# Side-chain replacements in a nanobody modelled against a Trifolium RNase H domain protein

An aspartate on one helix of the target, paired with two binder arginines in the starting model, marked a site that extended across helices and a neighbouring strand. The target was an RNase H type-1 domain-containing protein from Trifolium, possibly a single domain of it, and the binder was a 124-residue nanobody. Nothing was measured in a laboratory: the structures were predicted, and each effect was judged from the modelled interface.

Target sequence: MLVFWPRPSEDQVALNVDGSSYGNHGPAGYGGLIRNRQGLWISGFSGHINHADSLEAELLAIMHGLMLVWDYGYPNVSCISDCKNALRLIDLEPIFQPPKYIAIINAIQELISRDWNVSFVHTYREANQCADFMAKLGTKSMNNCFEIFTDIFLEPPTDLTSLLESDAEGTGYSRTNWTKARFCLGSCF

Starting nanobody: QVQLQQSGGGLVQAGGSLRLSCAASGRGFGSRTFGWFRQAPGKEREFVGGIDASGSSPTYADSVRGRFTISRDDAKATVYLQMNSLKPEDTAVYYCATTRLSQLSDDEEYYAIWGQGTQVTVSS

Predicted complex (target, then binder):
């Protein structure tokens, strides 16, 4: 099956987000990027957390991504994540939300409630490679200053150029089985 | 948050019609995607059809296409399932469900919030 970068509608920007973590309570990262319908880079972010699980990283990627789009002043955003669980948690009633994630979920819900239009799209990780790259930059960051920090990228990292061009051209990616995609050999931490 | 209250349903003769209602309470009705599912006794739950926030192109399962119509009324925060030309095979508990995802999907895992279900029984 071929999967593609989900292009935003004409009046939207696309916010792709992803999280990365080492185990249940180890180093983690979150990241993402903002592109227009043509695939042109607007901005990106990469963040580090000393201790988080994978779902925390995914939720933080959504939260920080939405904050970045809001700060840019775009009124219409398509928030694209490959994590179904994170997308479901945002929608659950507070009584069903796991206590560990309540603060992050509440922050996301506050962002959604502002005067703008946020839609959510689930994608497959094969079509979310740019966001995966940005998340992994955060996980690999060896910053000793703070428990958590976020870097903003006005220009794309050089190593991301070919992936950005691939998405912009409408390249289809072969969908691998779920386990193979999650344990990308030699590049996963 | 959003809660879904279903109404309608009941017993009807084959060839008859029923309209199911799914009323949403809380914020965000206009931005949500809605799906209809059904579960017959002893069978797995199956997708019936759905409607996204635009409302312009509802999708239907093959088994109901042409007989069932899904619509939404944003002023009343309600989604409807109009069921025509009913068959005994349509006998099931019908559920409405909703998600913040903009994609319409036949995968029940996409829908976080579910109505309580309503029985539809079609006699021959």
């Amino acid at each position: 099956m071929l999967v593609f970068w989900p292009r935003p509608s004409e009046d939207q920007v696309a916010l792709n987000v992803d999280g990365s973590s080492y185990g249940n309570h180890g180093p983690a990262g979150y990241g993402g990027l903002i592109r227009n319908r043509q695939g042109l880079w607007i901005s990106g972010f990469s963040g580090h957390i000393n201790h988080a699980d994978s779902l925390e990283a995914e939720l933080l990627a959504i939260m920080h991504g939405l904050m970045l789009v809001w700060d840019y002043g775009y009124p219409n955003v398509s928030c694209i994540s490959d994590c179904k669980n994170a997308l479901r948690l945002i929608d659950l009633e507070p009584i069903f939300q796991p206590p560990k994630y309540i603060a992050i979920i509440n922050a996301i819900q506050e962002l959604i409630s502002r005067d703008w239009n946020v839609s959510f799209v689930h994608t497959y990780r094969e079509a979310n490679q740019c966001a995966d790259f940005m998340a992994k930059l955060g996980t690999k960051s060896m910053n000793n200053c703070f428990e958590i920090f976020t870097d903003i990228f006005l220009e794309p990292p050089t190593d991301l150029t070919s992936l950005l061009e691939s998405d912009a051209e409408g390249t289809g990616y072969s969908r691998t089985n779920w386990t193979k995609a999650r344990f990308c050999l030699g590049s996963c931490f | 948050q959003v809660q879904l209250q279903q109404s309608g349903g009941g017993l009807v003769q084959a060839g008859g019609s029923l309209r199911l209602s799914c009323a949403a309470s809380g914020r965000g009705f206009g931005s949500r995607t809605f799906g209809w599912f059904r579960q017959a006794p002893g069978k797995e739950r199956e997708f019936v059809g759905g409607i996204d926030a635009s409302g312009s192109s509802p999708t239907y399962a093959d088994s109901v296409r042409g007989r069932f119509t899904i619509s939404r009324d944003d002023a009343k925060a309600t989604v409807y399932l109009q069921m025509n030309s009913l068959k005994p095979e349509d006998t099931a508990v019908y559920y409405c469900a909703t998600t913040r995802l903009s994609q319409l999907s036949d995968d029940e895992e996409y829908y976080a919030i579910w109505g309580q279900g309503t029985q539809v029984t079609v006699s021959s």

Numbering runs sequentially along each chain, without an antibody scheme. Every replacement was made in the binder and compared with the parent, the best design up to that point.

## 1. R100->W

In CDR3, R100 packed on target D91 and F120, and held D91 through both a salt bridge and a backbone hydrogen bond. The tryptophan design ranked lower and was set aside. It could not be placed reliably on the target, so its contacts were unknown. A rigid double ring may have been too bulky here.

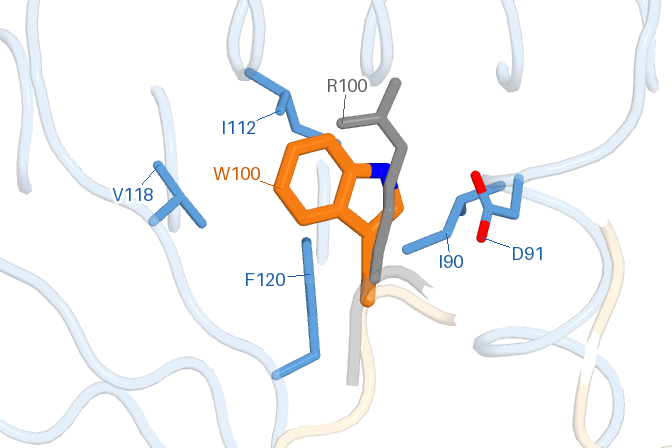
R100->W near target I90, D91, I112 and F120, with the old side chain in gray, the new one in orange and target residues in blue. Only one of the repeated predictions is pictured each time, with dashes for its possible hydrogen bonds; a bond that most other predictions lack is treated as absent in the text.

## 2. Y110->W

CDR3 residue Y110 lay against target K84 and H122 and hydrogen-bonded to the latter. With tryptophan, predicted binding was improved, and this design became the parent. W110 kept both packing partners but lacked the hydrogen bond, suggesting that a broad ring against the lysine chain and the histidine was worth more than the hydroxyl.

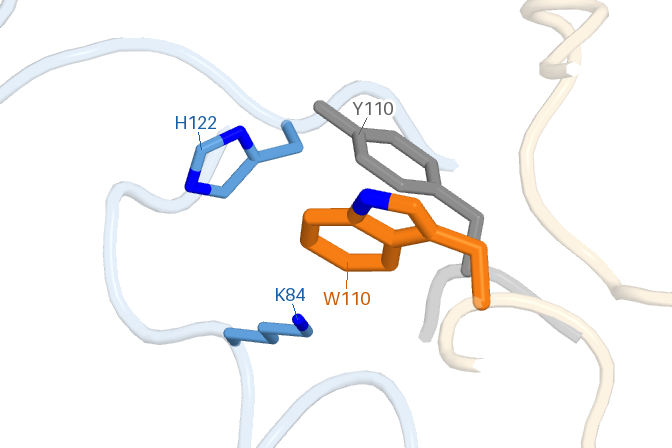
Y110->W beside target K84 and H122.

## 3. R32->H

From CDR1, R32 formed a salt bridge with target D91. Histidine came out far behind in the prediction. H32 had no stable partner, probably because it is shorter and mostly uncharged. Binder R100 and L101 also lost their packing on target I112 and V121, respectively. New links, from binder T99 to target D91 and binder D106 to target R182, did not compensate.

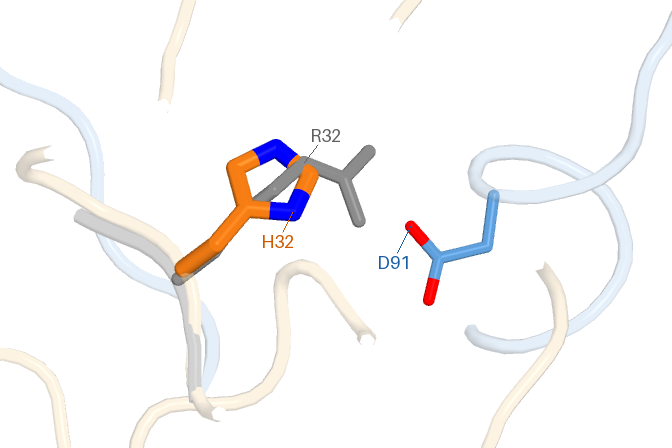
R32->H beside target D91.

## 4. L101->R

L101, in CDR3, rested on target F120 and V121. Arginine was predicted to destabilize the complex severely. The binder shifted: R101 packed on target L87 and F120, and binder W110 left target K84, although binder T99 and R100 gained hydrogen bonds to target D91 and the I90 backbone. A long, charged side chain apparently fitted this largely nonpolar surface poorly.

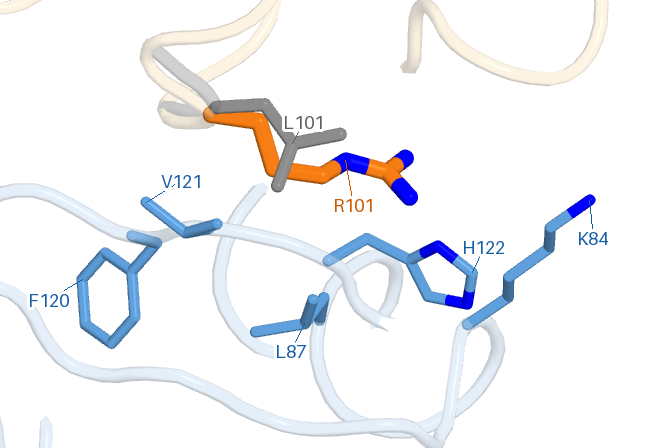
L101->R among target K84, L87, F120, V121 and H122.

## 5. W110->Q

The parent's W110 covered target K84 and H122. The glutamine design ranked lower. Q110 only grazed target K84 and R88, consistent with a flexible polar chain offering less packing surface than the ring.

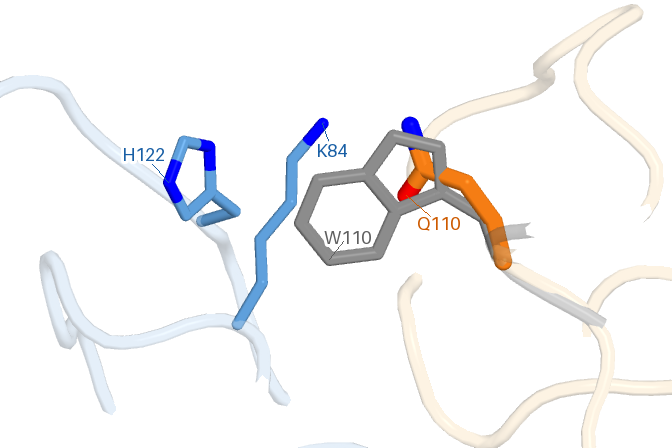
W110->Q beside target K84 and H122.

## 6. L101->A

This replacement shortened the leucine that contacted target F120 and V121. Predicted binding was reduced. A101 merely brushed F120, so a methyl group was probably too small to bury this patch.

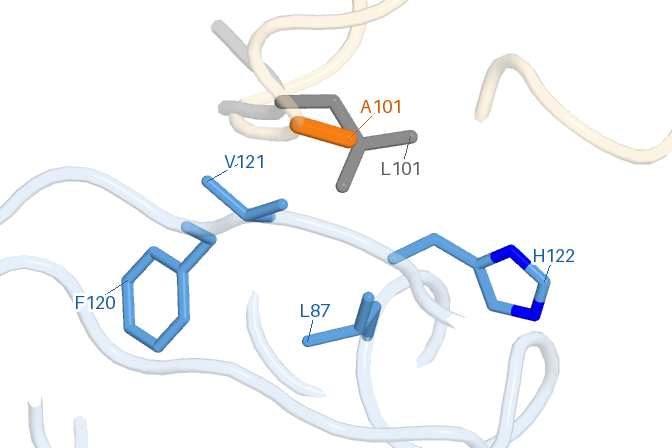
L101->A near target L87, F120, V121 and H122.

## 7. S102->R

S102 of CDR3 hydrogen-bonded to the backbone of target F120 through both its main chain and its side chain. Arginine came out behind the parent in the prediction. The main-chain bond survived and R102 packed on target S119, but the side-chain bond disappeared, as did binder R100's contact with target I112. Serine's short hydroxyl seemed better placed to meet the strand's edge.

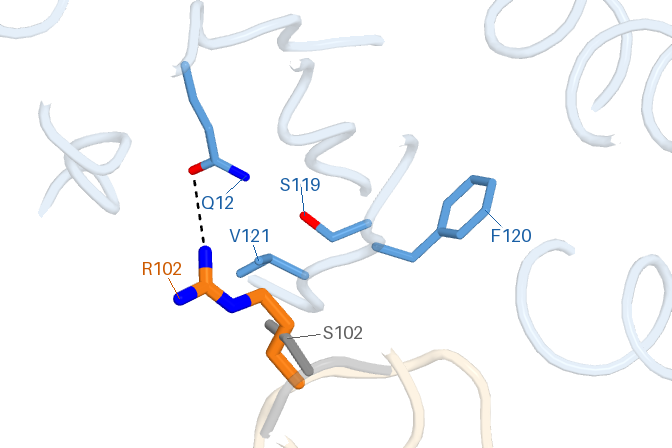
S102->R near target Q12, S119, F120 and V121.

## 8. S31->A

CDR1 residue S31 made only glancing contact with target V118. Alanine left predicted binding essentially unchanged, and serine was retained. A31 touched V118 just as lightly, suggesting that the hydroxyl contributed little.

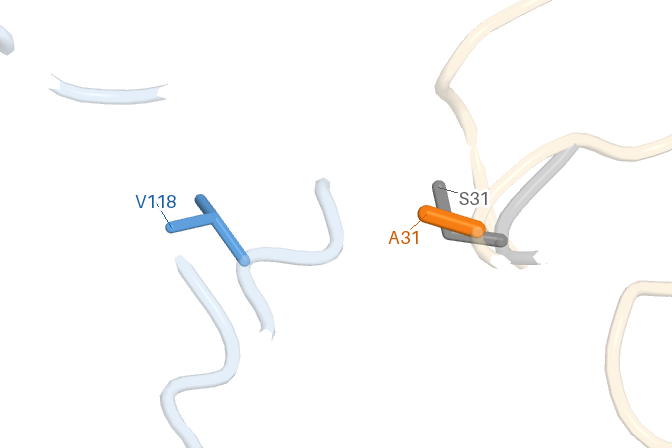
S31->A beside target V118.

## 9. Q103->L

Q103, in CDR3, packed on target V121 and hydrogen-bonded to the backbone of target H122. The leucine design ranked far lower, and its position on the target was uncertain. Leucine is similar in size but has no amide, so loss of that hydrogen bond was a plausible cause.

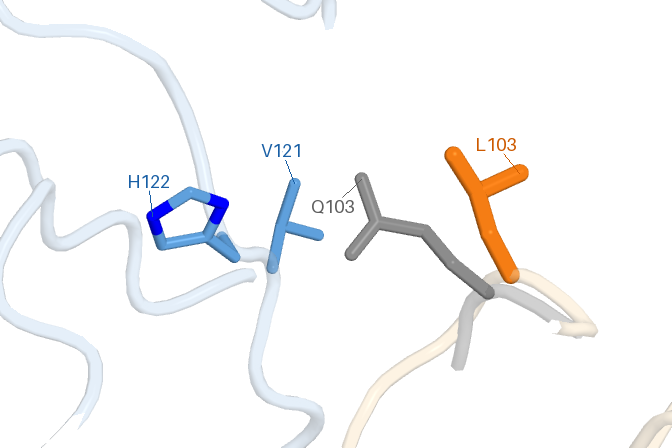
Q103->L beside target V121 and H122, with the variant laid onto the parent's pose.

## 10. S105->T

S105 sat in CDR3 without a consistent target partner. Threonine came out ahead in the prediction and was carried forward with W110. T105 had no steady partner either, and binder L101 lost its packing on target F120, so the contacts did not explain the gain. An effect on loop shape was possible.

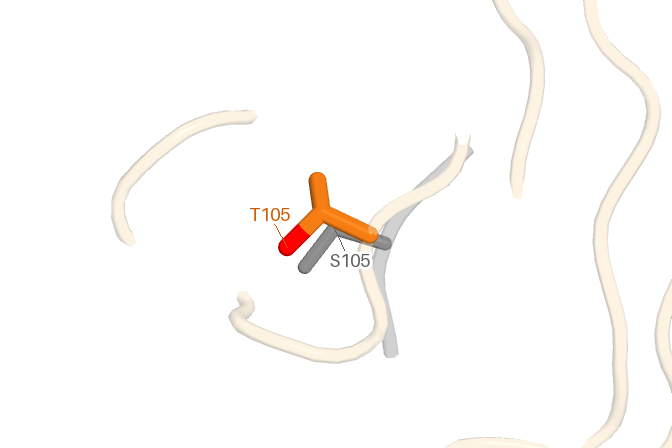
S105->T, with no target residue close enough to be drawn.

## 11. T99->P

Near the start of CDR3, T99 lightly touched target D91. Predicted binding was sharply reduced with proline. P99 made no stable contact, the binder moved, and both the salt bridge from binder R32 to target D91 and the packing of binder R100 on target I112 were lost. Proline restricts the backbone and lacks an amide hydrogen, which may have distorted the loop's base.

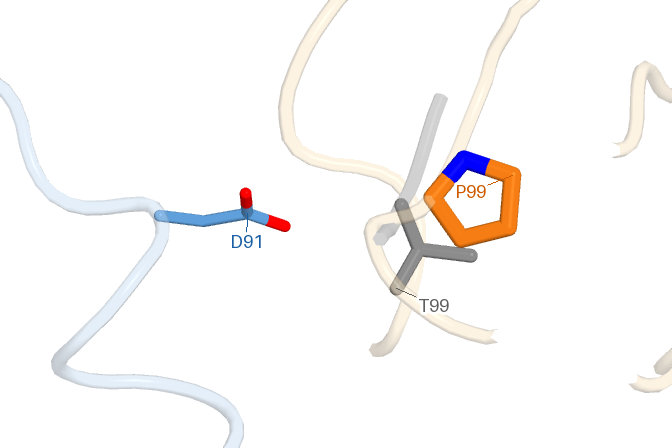
T99->P beside target D91.

## 12. R100->V

In this parent, R100 packed on target D91, I112 and F120, and retained its salt bridge and backbone hydrogen bond to D91. Valine was predicted to stabilize the complex greatly, and the design became the new parent. V100 gave up the salt bridge, kept the backbone bond and packed on target L87, I90 and F120. Taken with the tryptophan result, this suggested a hydrophobic recess suited to a compact side chain. Binder R32 still supplied a charge partner for D91.

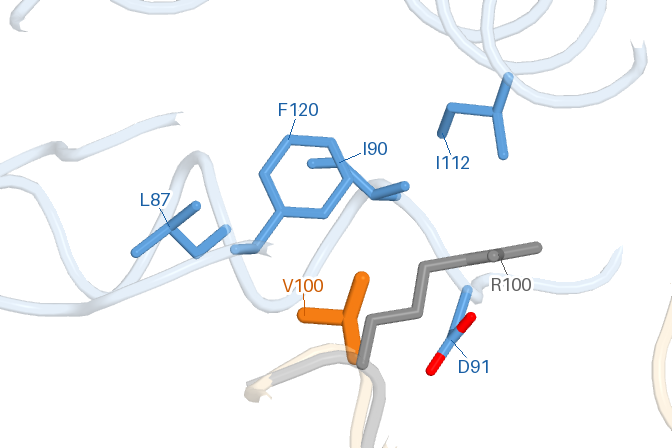
R100->V among target L87, I90, D91, I112 and F120.

## 13. W110->F

W110 now spanned target K84, L87, R88 and H122. The phenylalanine design ranked lower. F110 reached only K84 and H122, and binder E109 lost its backbone hydrogen bond to target R88, although binder L101 regained target F120. A single ring was probably too small to cover the whole patch.

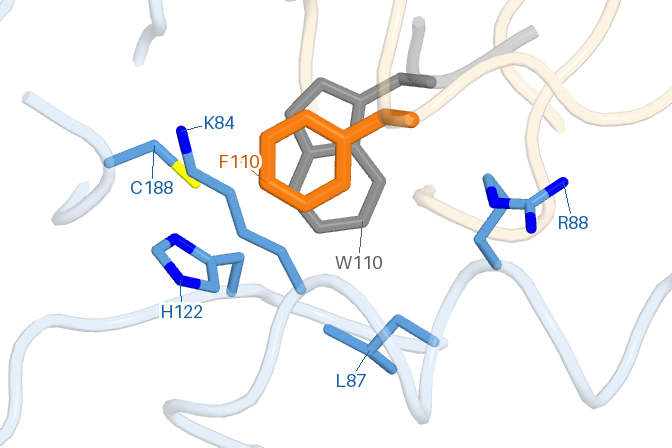
W110->F near target K84, L87, R88, H122 and C188.

## 14. L101->F

At this stage L101 packed on target V121 and H122. Phenylalanine fell far behind in the prediction. F101 touched the same residues, and binder V100 added packing on target D91, so the contacts offered no clear explanation. Together with the arginine and alanine designs, the result pointed to a need for leucine's intermediate size and branched shape.

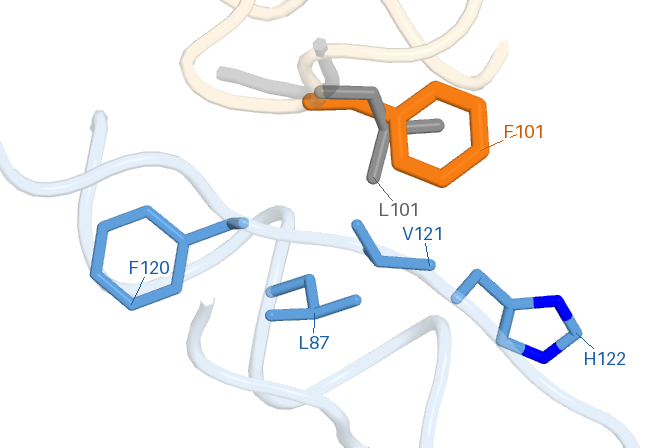
L101->F near target L87, F120, V121 and H122.

## 15. W110->E

An acidic side chain replaced the tryptophan lying across target K84, L87, R88 and H122. Predicted binding was reduced. E110 packed on K84 and R88 and formed a salt bridge with R88, while binder L101 picked up target F120. However, position 110 no longer reached L87 or H122, and binder D107 and E109 both lost their salt bridges to K84. The new charge pair apparently could not repay those losses.

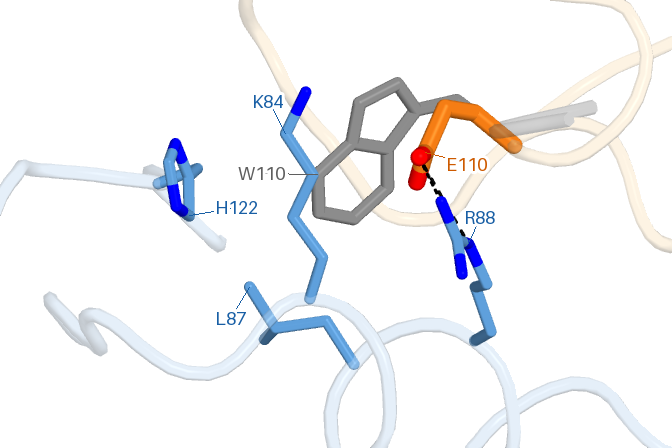
W110->E among target K84, L87, R88 and H122.

## 16. W110->Y

Restoring the original tyrosine again removed the indole that contacted target K84, L87, R88 and H122. This design ranked lower, and W110 stayed. Like phenylalanine, Y110 packed only on K84 and H122, with binder L101 regaining target F120. The larger ring's reach thus seemed to matter in this parent too.

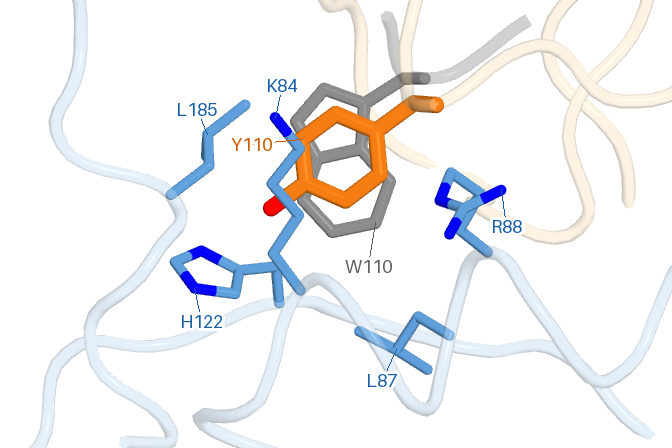
W110->Y near target K84, L87, R88, H122 and L185.

## Final design

Design 12 was the best overall. It carried R100->V/S105->T/Y110->W, ranked far above the starting nanobody and had a confidently predicted interface.

Final nanobody: QVQLQQSGGGLVQAGGSLRLSCAASGRGFGSRTFGWFRQAPGKEREFVGGIDASGSSPTYADSVRGRFTISRDDAKATVYLQMNSLKPEDTAVYYCATTVLSQLTDDEEWYAIWGQGTQVTVSS

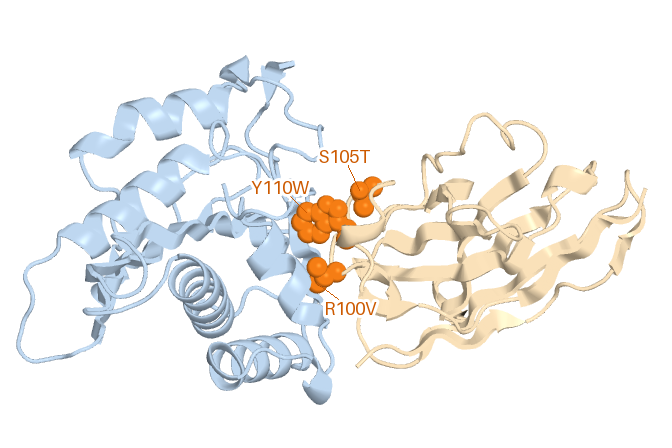
The final complex, with the target in pale blue, the binder in pale orange and side chains that differ from the start as orange spheres.

## What the predictions favored

CDR3 carried most of the modelled interface. The predictions favored compact, hydrophobic valine at binder position 100 against target L87, I90 and F120, leucine at 101 against target V121 and H122, and tryptophan at 110 across target K84, L87, R88 and H122. Threonine was preferred at 105, for reasons that remained unclear.

The favored polar residues were binder S102 and Q103, bonded to the target strand's backbone, and binder R32, paired with target D91. In the final model, binder D107 and E109 also paired with target K84, and binder R27 bonded to the backbone of target S113, R114 and W116, but these positions were never varied.

The predictions argued against proline at 99, tryptophan at 100, alanine, arginine or phenylalanine at 101, and smaller rings or polar chains at 110. They also disfavored giving up the salt bridge at 32 or the side-chain hydrogen bonds at 102 and 103.